# Minibinder substitutions against a Bernardetiaceae sigma-70 factor

Target, a sigma-70 family RNA polymerase sigma factor from Bernardetiaceae: MIQSQLHILPEQANEEQQILAAQKDSKNFRCLYEANYEAIFRFLYRKANDEALAADLTAQTFIKALTNIQKFEYKGVPFSAWLYRIASNEFLKYYRKQKRMPVYSLEEETAKKLTNFSEELADERQQERIDQLKKVLETLKTKDMQMIELRFFEDKSFKEIGFILETTESAAKMRIYRIIEKIKESVSKQ

Starting minibinder, 83 residues: MSEEEKEKLYEINKEKVEKLKNELFDGESSSEERKEIAYKLANALMNVLFLEGKDKEFRAGKVSRKSILNAVKAVVSLAQRQQ

Structure prediction before any mutation:
């Protein structure tokens, strides 16, 4: 009677079931770690531009997630958004301790792709506009740059951005549109 | 480094990742031990990803070409409405 049937539970546990399992037994956090490590490391590596720092912040992010998984409540954003919130907070904490303003810069590989896009538009002045874009992005305030990064480089929705940066969806949307307008004005005058 | 040496290093780091994941998730580690294990695991995973050639992709800021193109199109579109 005990084993005529394996308790073959669906191996296709959805994200909510994986989270519940991890809350019950930390061993089950492993699949959440594996599914999200690369995205979180990439996010932090891009921001930190330093391999050792990115690895350290990634480790801190997942330790906090594992330690605090009991407090997680599914509130209409994917689990990855909660990890991005932790990662963003760990990054900001590091920079506050350093007393330095974090600056997002376009990496050379990204700049090359922008250059190719400009050539497709066949406008000699497009290179100047791309150079101005790079400069404007580098001067944005930390939170503003985080919003642009999350929206355009990490493909997060306004709802997710609001959650990650601990604001509302509407405030995130309004702020992003204001940043876009600021960029437009800066690029147009130059 | 030869291709043979890269393959060996890759397998070493893959094995280290599995060992460290077992220690992190299955072990009864103190808070400080868990932090140390997590740091070693993050470094081993970084090595695996870089040996897979993903370091260039990450430095370019590209998770997908579509995301970069969308950001550029948004900014270019705003510049063109400067009238």
């Amino acid at each position: 009677m005990i084993q005529s049937q394996l308790h073959i539970l669906p191996e296709q546990a959805n994200e909510e079931q994986q989270i519940l399992a991890a809350q019950k037994d930390s061993k089950n956090f492993r699949c959440l770690y594996e599914a999200n490590y690369e995205a979180i490391f990439r996010f932090l590596y891009r921001k930190a531009n330093d391999e050792a720092l990115a690895a350290d912040l990634t480790a801190q992010t997942f330790i906090k997630a594992l330690t605090n998984i009991q407090k997680f409540e599914y509130k209409g954003v994917p689990f990855s958004a909660w990890l991005y919130r932790i990662a963003s907070n760990e990054f900001l904490k590091y920079y506050r301790k350093q007393k330095r303003m974090p600056v997002y810069s376009l990496e050379e590989e990204t700049a090359k792709k922008l250059t190719n896009f400009s050539e497709e538009l066949a406008d000699e002045r497009q290179q100047e506009r791309i150079d101005q874009l790079k400069k404007v992005l580098e001067t944005l305030k930390t939170k503003d740059m985080q919003m642009i990064e999350l929206r355009f480089f990490e493909d997060k929705s306004f709802k997710e951005i609001g959650f990650i940066l601990e604001t509302t969806e509407s405030a995130a949307k309004m702020r992003i549109y204001r940043i876009i307008e600021k960029i437009k004005e800066s690029v147009s005058k130059q | 480094m030869s291709e043979e040496e890269k393959e060996k290093l890759y397998e070493i780091n893959k094995e280290k990742v599995e060992k460290l994941k077992n220690e992190l998730f299955d072990g009864e580690s103190s808070s400080e031990e868990r932090k140390e294990i997590a740091y070693k695991l993050a470094n081993a995973l970084m090595n695996v990803l870089f040996l897979e050639g993903k370091d260039k992709e990450f430095r370019a800021g590209k998770v997908s070409r579509k995301s970069i193109l969308n950001a550029v199109k948004a900014v270019v579109s705003l510049a063109q409405r400067q009238q």

The site was largely helical. The binder's first three helices covered an aromatic stretch of the target (Phe29, Tyr33, Tyr37, Phe41, Tyr45) edged by charged residues (Arg30, Glu34, Glu38, Glu51). Its fourth helix reached target Phe117, Phe152 and Phe153.

All structures and effects on binding here were computed, not measured. Each variant was built on, and compared with, the best design so far, called the template.

## Val75Trp

Val75Trp produced much weaker predicted binding. Binder Val75, in helix 4, had only grazed target Ile183, and the variant could not be placed reliably. The bulky indole may have lacked room.

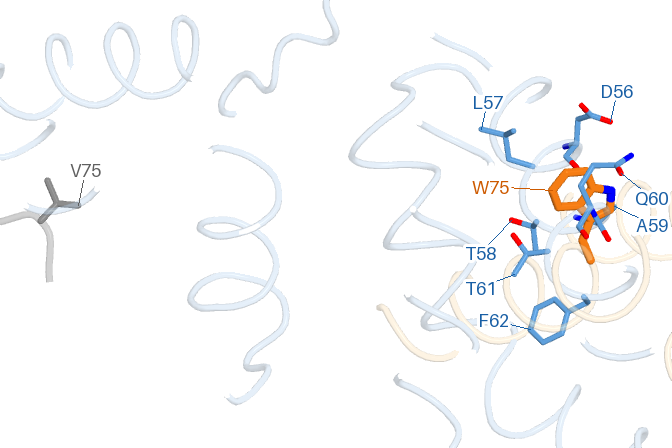
Val75Trp laid onto the earlier pose near target Asp56, Ala59 and Gln60, with the old side chain gray, the new one orange and target residues blue. Here and below, any dashes link polar atoms that lie close in one sampled model; the discussion ignores those that don't recur across predictions.

## Phe58Gln/Val75Ala/Gln82Glu

These substitutions seemed to leave modelled affinity far lower, with no dependable pose. Binder Phe58, in helix 3, had rested against target Glu38, Phe41, Arg42 and Tyr45. Losing its ring was a plausible cause, since Val75 contributed little contact and Gln82 nothing steady, but it was not tested alone.

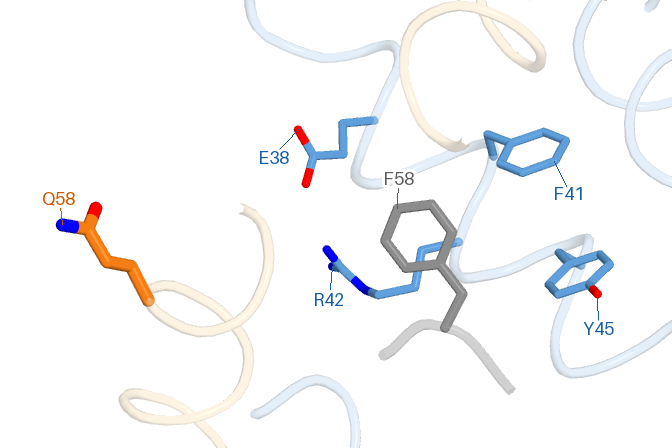
Phe58Gln laid onto the earlier pose, with target Glu38, Phe41, Arg42 and Tyr45.

## Arg34Gly/Leu78Ile/Gln82Val

According to the prediction, this variant bound far worse than the template, and its placement was uncertain. Binder Arg34 had lain against target Ile63, while Leu78 only brushed Ile180. Glycine may have loosened helix 2, although the other substitutions could have contributed.

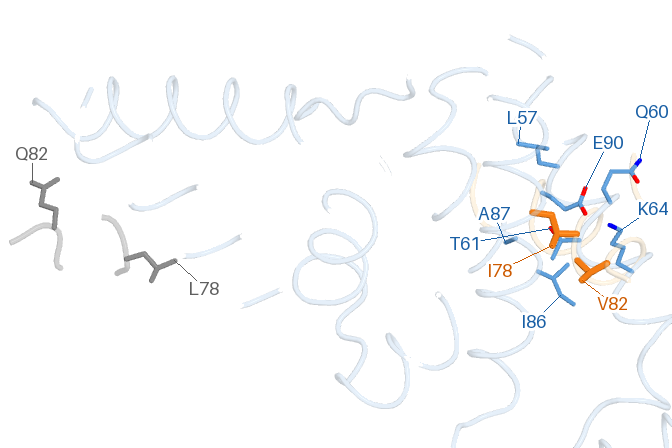
Leu78Ile and Gln82Val laid onto the earlier pose, near target Leu57, Gln60 and Lys64.

## Arg34Leu/Met46His/Leu49Trp

These helix 2 substitutions greatly weakened the computed association, leaving no trustworthy pose. Besides Arg34 on target Ile63, they replaced Met46, which met Phe41 and Glu51, and Leu49, which met Tyr37 and Glu38. Rigid rings may have fitted poorly where aliphatic chains had been.

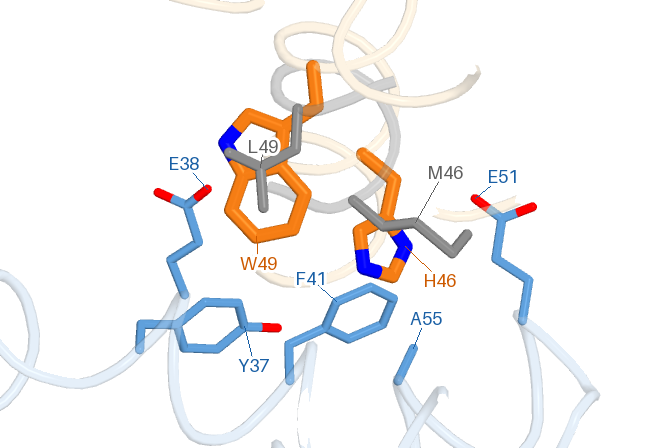
Met46His and Leu49Trp with target Tyr37, Glu38, Phe41 and Glu51.

## Leu41Ile/Arg59Trp/Arg81Leu

This variant was expected to bind much worse than the template, and it found no reliable position. Binder Leu41 had touched target Tyr33, Arg59 had leaned on and hydrogen-bonded to Tyr45, and Arg81 had no steady partner. Altered branching at 41 or loss of the guanidinium at 59 could have been responsible.

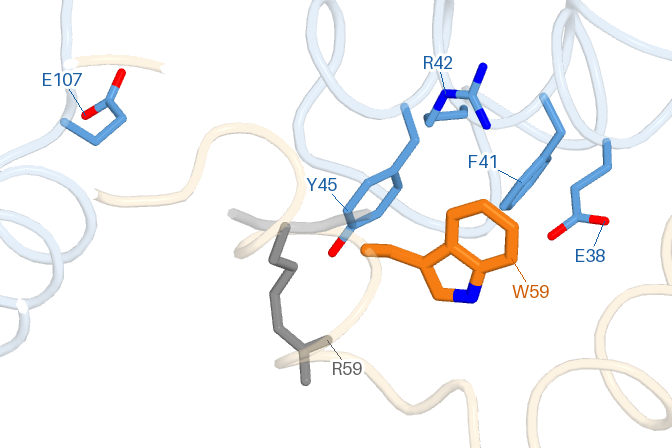
Arg59Trp with target Phe41, Arg42 and Tyr45.

## Lys21Pro/Asn22Trp/Phe58Trp

The result was much weaker predicted binding and an unresolved pose. Binder Lys21 had formed a salt bridge with target Glu34, and Asn22 a hydrogen bond with Arg30. Proline probably disturbed helix 1, while the tryptophans added bulk at established contacts.

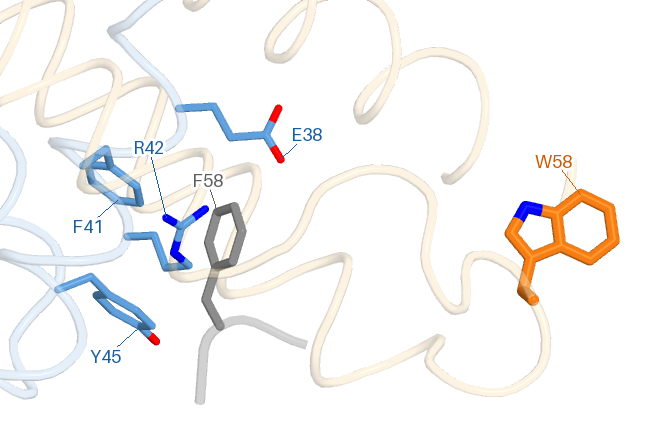
Phe58Trp laid onto the earlier pose, with target Glu38, Phe41, Arg42 and Tyr45.

## Gln82Asp

Gln82Asp appeared to leave modelled affinity about where it was. Neither residue at this position near the binder's C-terminus held a steady target contact. A like-charge approach between binder Glu18 and target Glu34 disappeared without evident benefit, and the substitution was not kept.

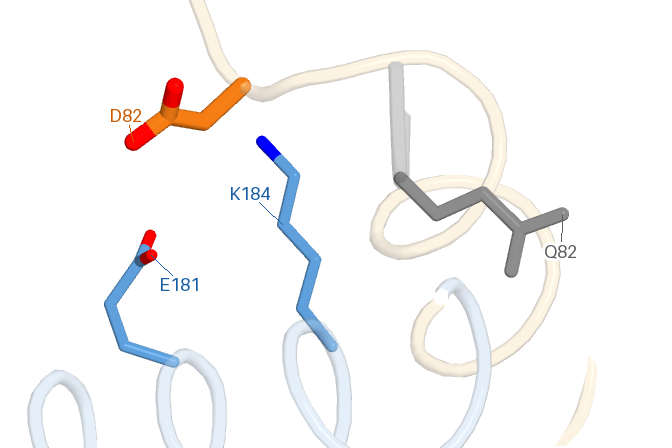
Gln82Asp, with the old binder laid onto the new pose, near target Glu181 and Lys184.

## Leu69Lys/Ala71Ile/Lys73Met

By the prediction, this helix 4 variant bound far worse and had no credible pose. Binder Leu69 had contacted target Phe117, Ala71 had nestled against Phe152 and Phe153, and Lys73 had no steady partner. Added charge or bulk beside those rings may have spoiled the fit.

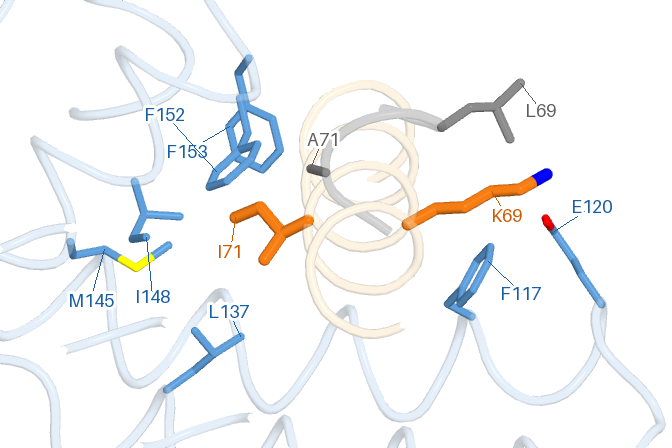
Ala71Ile and Leu69Lys with target Phe117, Phe152 and Phe153.

## Lys21Leu

Lys21Leu sharply weakened the computed association, and the binder could no longer be placed with confidence. Leucine removed a like-charge approach to target Arg30 but could not make the salt bridge to Glu34. That pairing apparently mattered more than the repulsion.

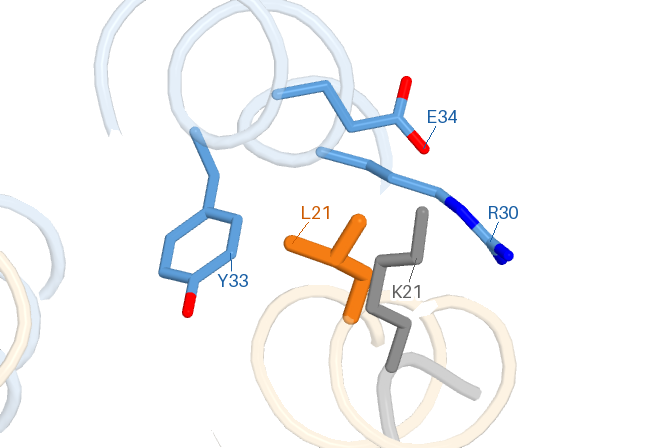
Lys21Leu laid onto the earlier pose, with target Arg30, Tyr33 and Glu34.

## Ala42Arg

The Ala42Arg variant was predicted to bind much worse, with no settled pose. Binder Ala42, in helix 2, had sat against target Ala55 while its backbone hydrogen-bonded to Tyr37. So close an approach probably left no space for arginine.

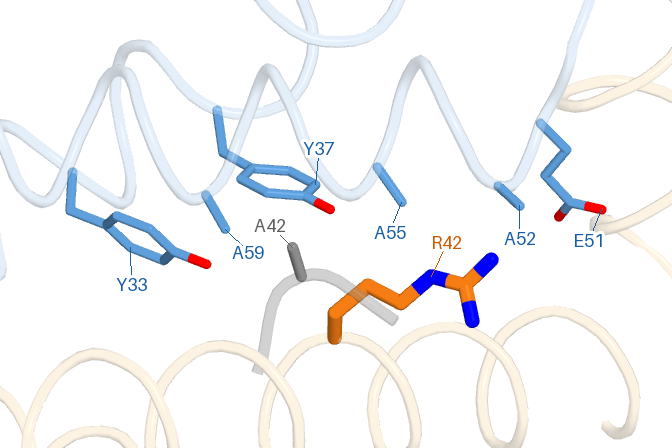
Ala42Arg with target Tyr33, Tyr37, Ala55 and Ala59.

## Leu78Gly

Leu78Gly produced tighter predicted binding and became the template. The binder's leucine, just past helix 4, had skimmed target Ile180, whereas glycine made no steady contact. Binder Arg34 also left target Ile63. These contacts did not explain the gain.

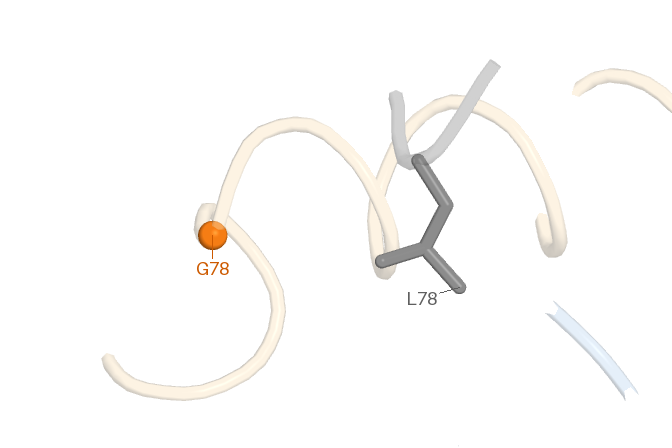
Leu78Gly, with the old binder laid onto the new pose and no target residue close enough to draw.

## Phe25Val

Phe25Val seemed to leave modelled affinity far lower, and the pose became uncertain. Binder Phe25, in helix 1, had lain against target Phe29, Arg30 and Tyr33. Valine was probably too short to fill that space, and offered no ring to the aromatic neighbors.

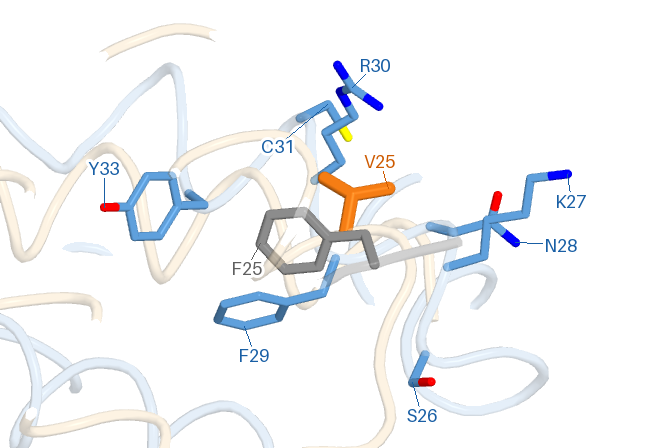
Phe25Val laid onto the earlier pose, with target Phe29, Arg30 and Tyr33.

## Tyr39Lys/Ser67Gly/Val72Glu

According to the prediction, this variant bound better, and it became the template. Binder Tyr39 had covered target Asp56, Ala59 and Gln60, while lysine only grazed Asp56 and Ala59. Ser67 had no steady contact in the preceding template, and glycine brushed Phe152. Val72 had rested on Ile183, whereas glutamate lightly touched Phe117, Arg129 and Ile130.

The pose shifted, returning binder Arg34 to target Ile63 and parting binder Ala42 from Ala59. Lysine near Asp56 and glutamate near Arg129 may have improved charge complementarity, but neither formed a salt bridge, and no substitution could be credited alone.

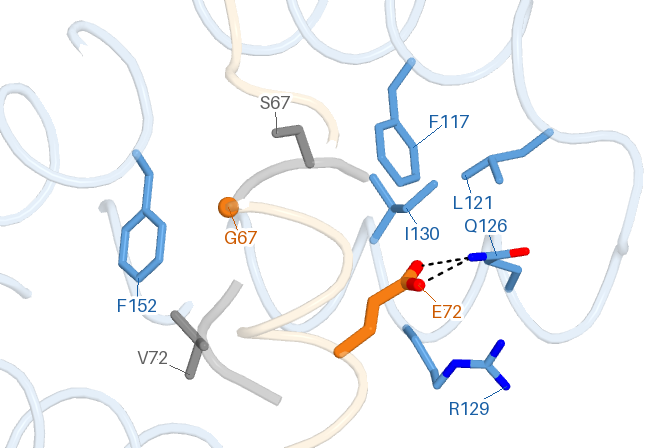
Val72Glu and Ser67Gly, with the old binder laid onto the new pose, near target Phe117, Arg129 and Phe152.

## Met46Tyr/Phe58Tyr/Arg81Leu

These substitutions markedly weakened the computed association. Binder Tyr46 kept methionine's contacts with target Phe41 and Glu51. Tyr58 gained a hydrogen bond to Glu38 but lost Phe41, and Leu81 gave up a faint touch on Tyr177. In the shifted pose, binder Ile68 reached Phe153, while Leu49 left Tyr37 and Arg34 left Ile63. The new contacts perhaps could not repay the poorer packing on the aromatic stretch.

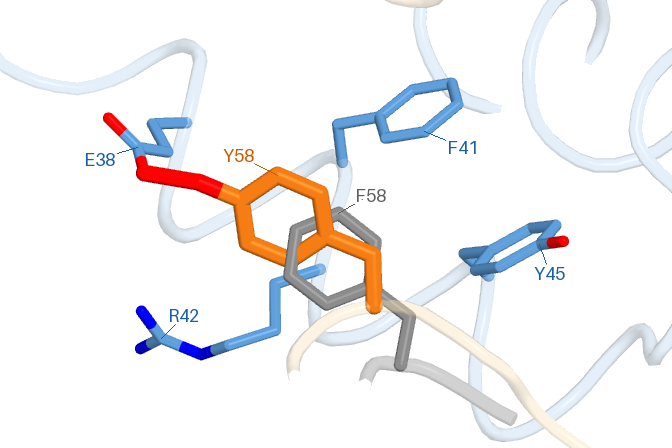
Phe58Tyr with target Glu38, Phe41, Arg42 and Tyr45.

## Phe25Trp/Phe58Met/Arg59Met

This variant was expected to bind far worse than the template and had no dependable pose. It enlarged binder Phe25 beside target Phe29 and Tyr33 and removed the Phe58 ring from Phe41 and Tyr45. Methionine also could not reproduce Arg59's hydrogen bonds to Tyr45 and Asn49 or its salt bridge to Glu51. Any of these changes might have sufficed.

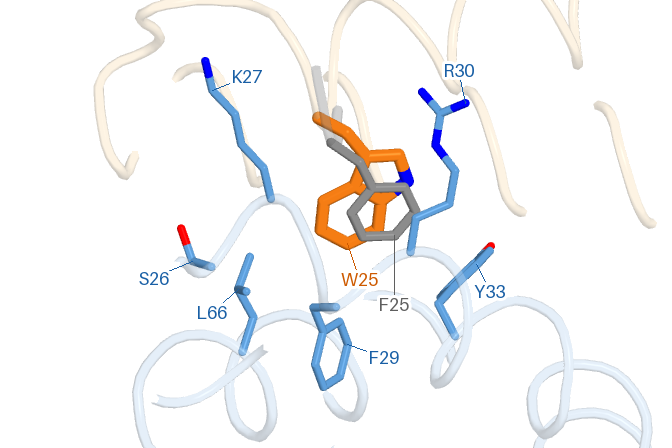
Phe25Trp with target Phe29, Arg30 and Tyr33.

## What the predictions favored

The best design carried Tyr39Lys/Ser67Gly/Val72Glu/Leu78Gly. It had a confidently modelled interface and was predicted to bind far better than the start.

Final sequence: MSEEEKEKLYEINKEKVEKLKNELFDGESSSEERKEIAKKLANALMNVLFLEGKDKEFRAGKVSRKGILNAEKAVVSGAQRQQ

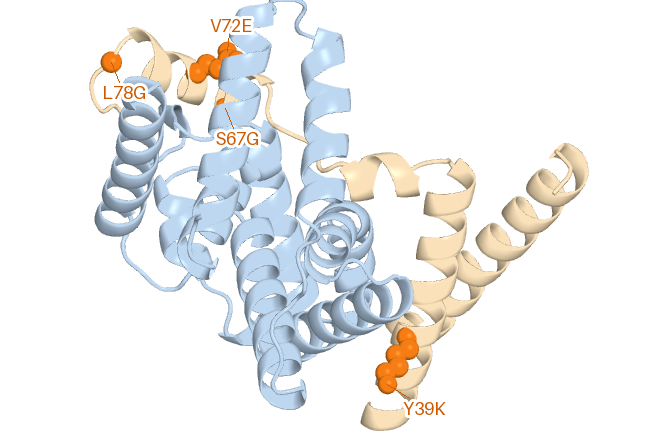
The final complex, with the target pale blue, the binder pale orange and side chains that differ from the start as orange spheres.

The predictions favored closely fitted hydrophobic side chains along the target's aromatic stretch. Single substitutions supported a ring at binder position 25 against Phe29 and Tyr33, and a small residue at 42 beside Tyr37 and Ala55. Binder Leu41, Leu45, Met46, Leu49, Phe50 and Phe58 completed that surface. Every variant replacing Phe58 fared much worse, though always alongside other changes.

At the edges, the modelled interface paired binder Lys21 with target Glu34, Lys54 with Glu38, Arg59 with Glu51, Arg65 with Glu120, and Glu18 and Asp26 with Arg30. Of these, only Lys21 was tested alone.

The gains came from positions outside that core, including glycine at 78. The predictions argued against bulk at 42 or 75, shrinking Phe25, and trading Lys21's charge for a hydrophobic side chain.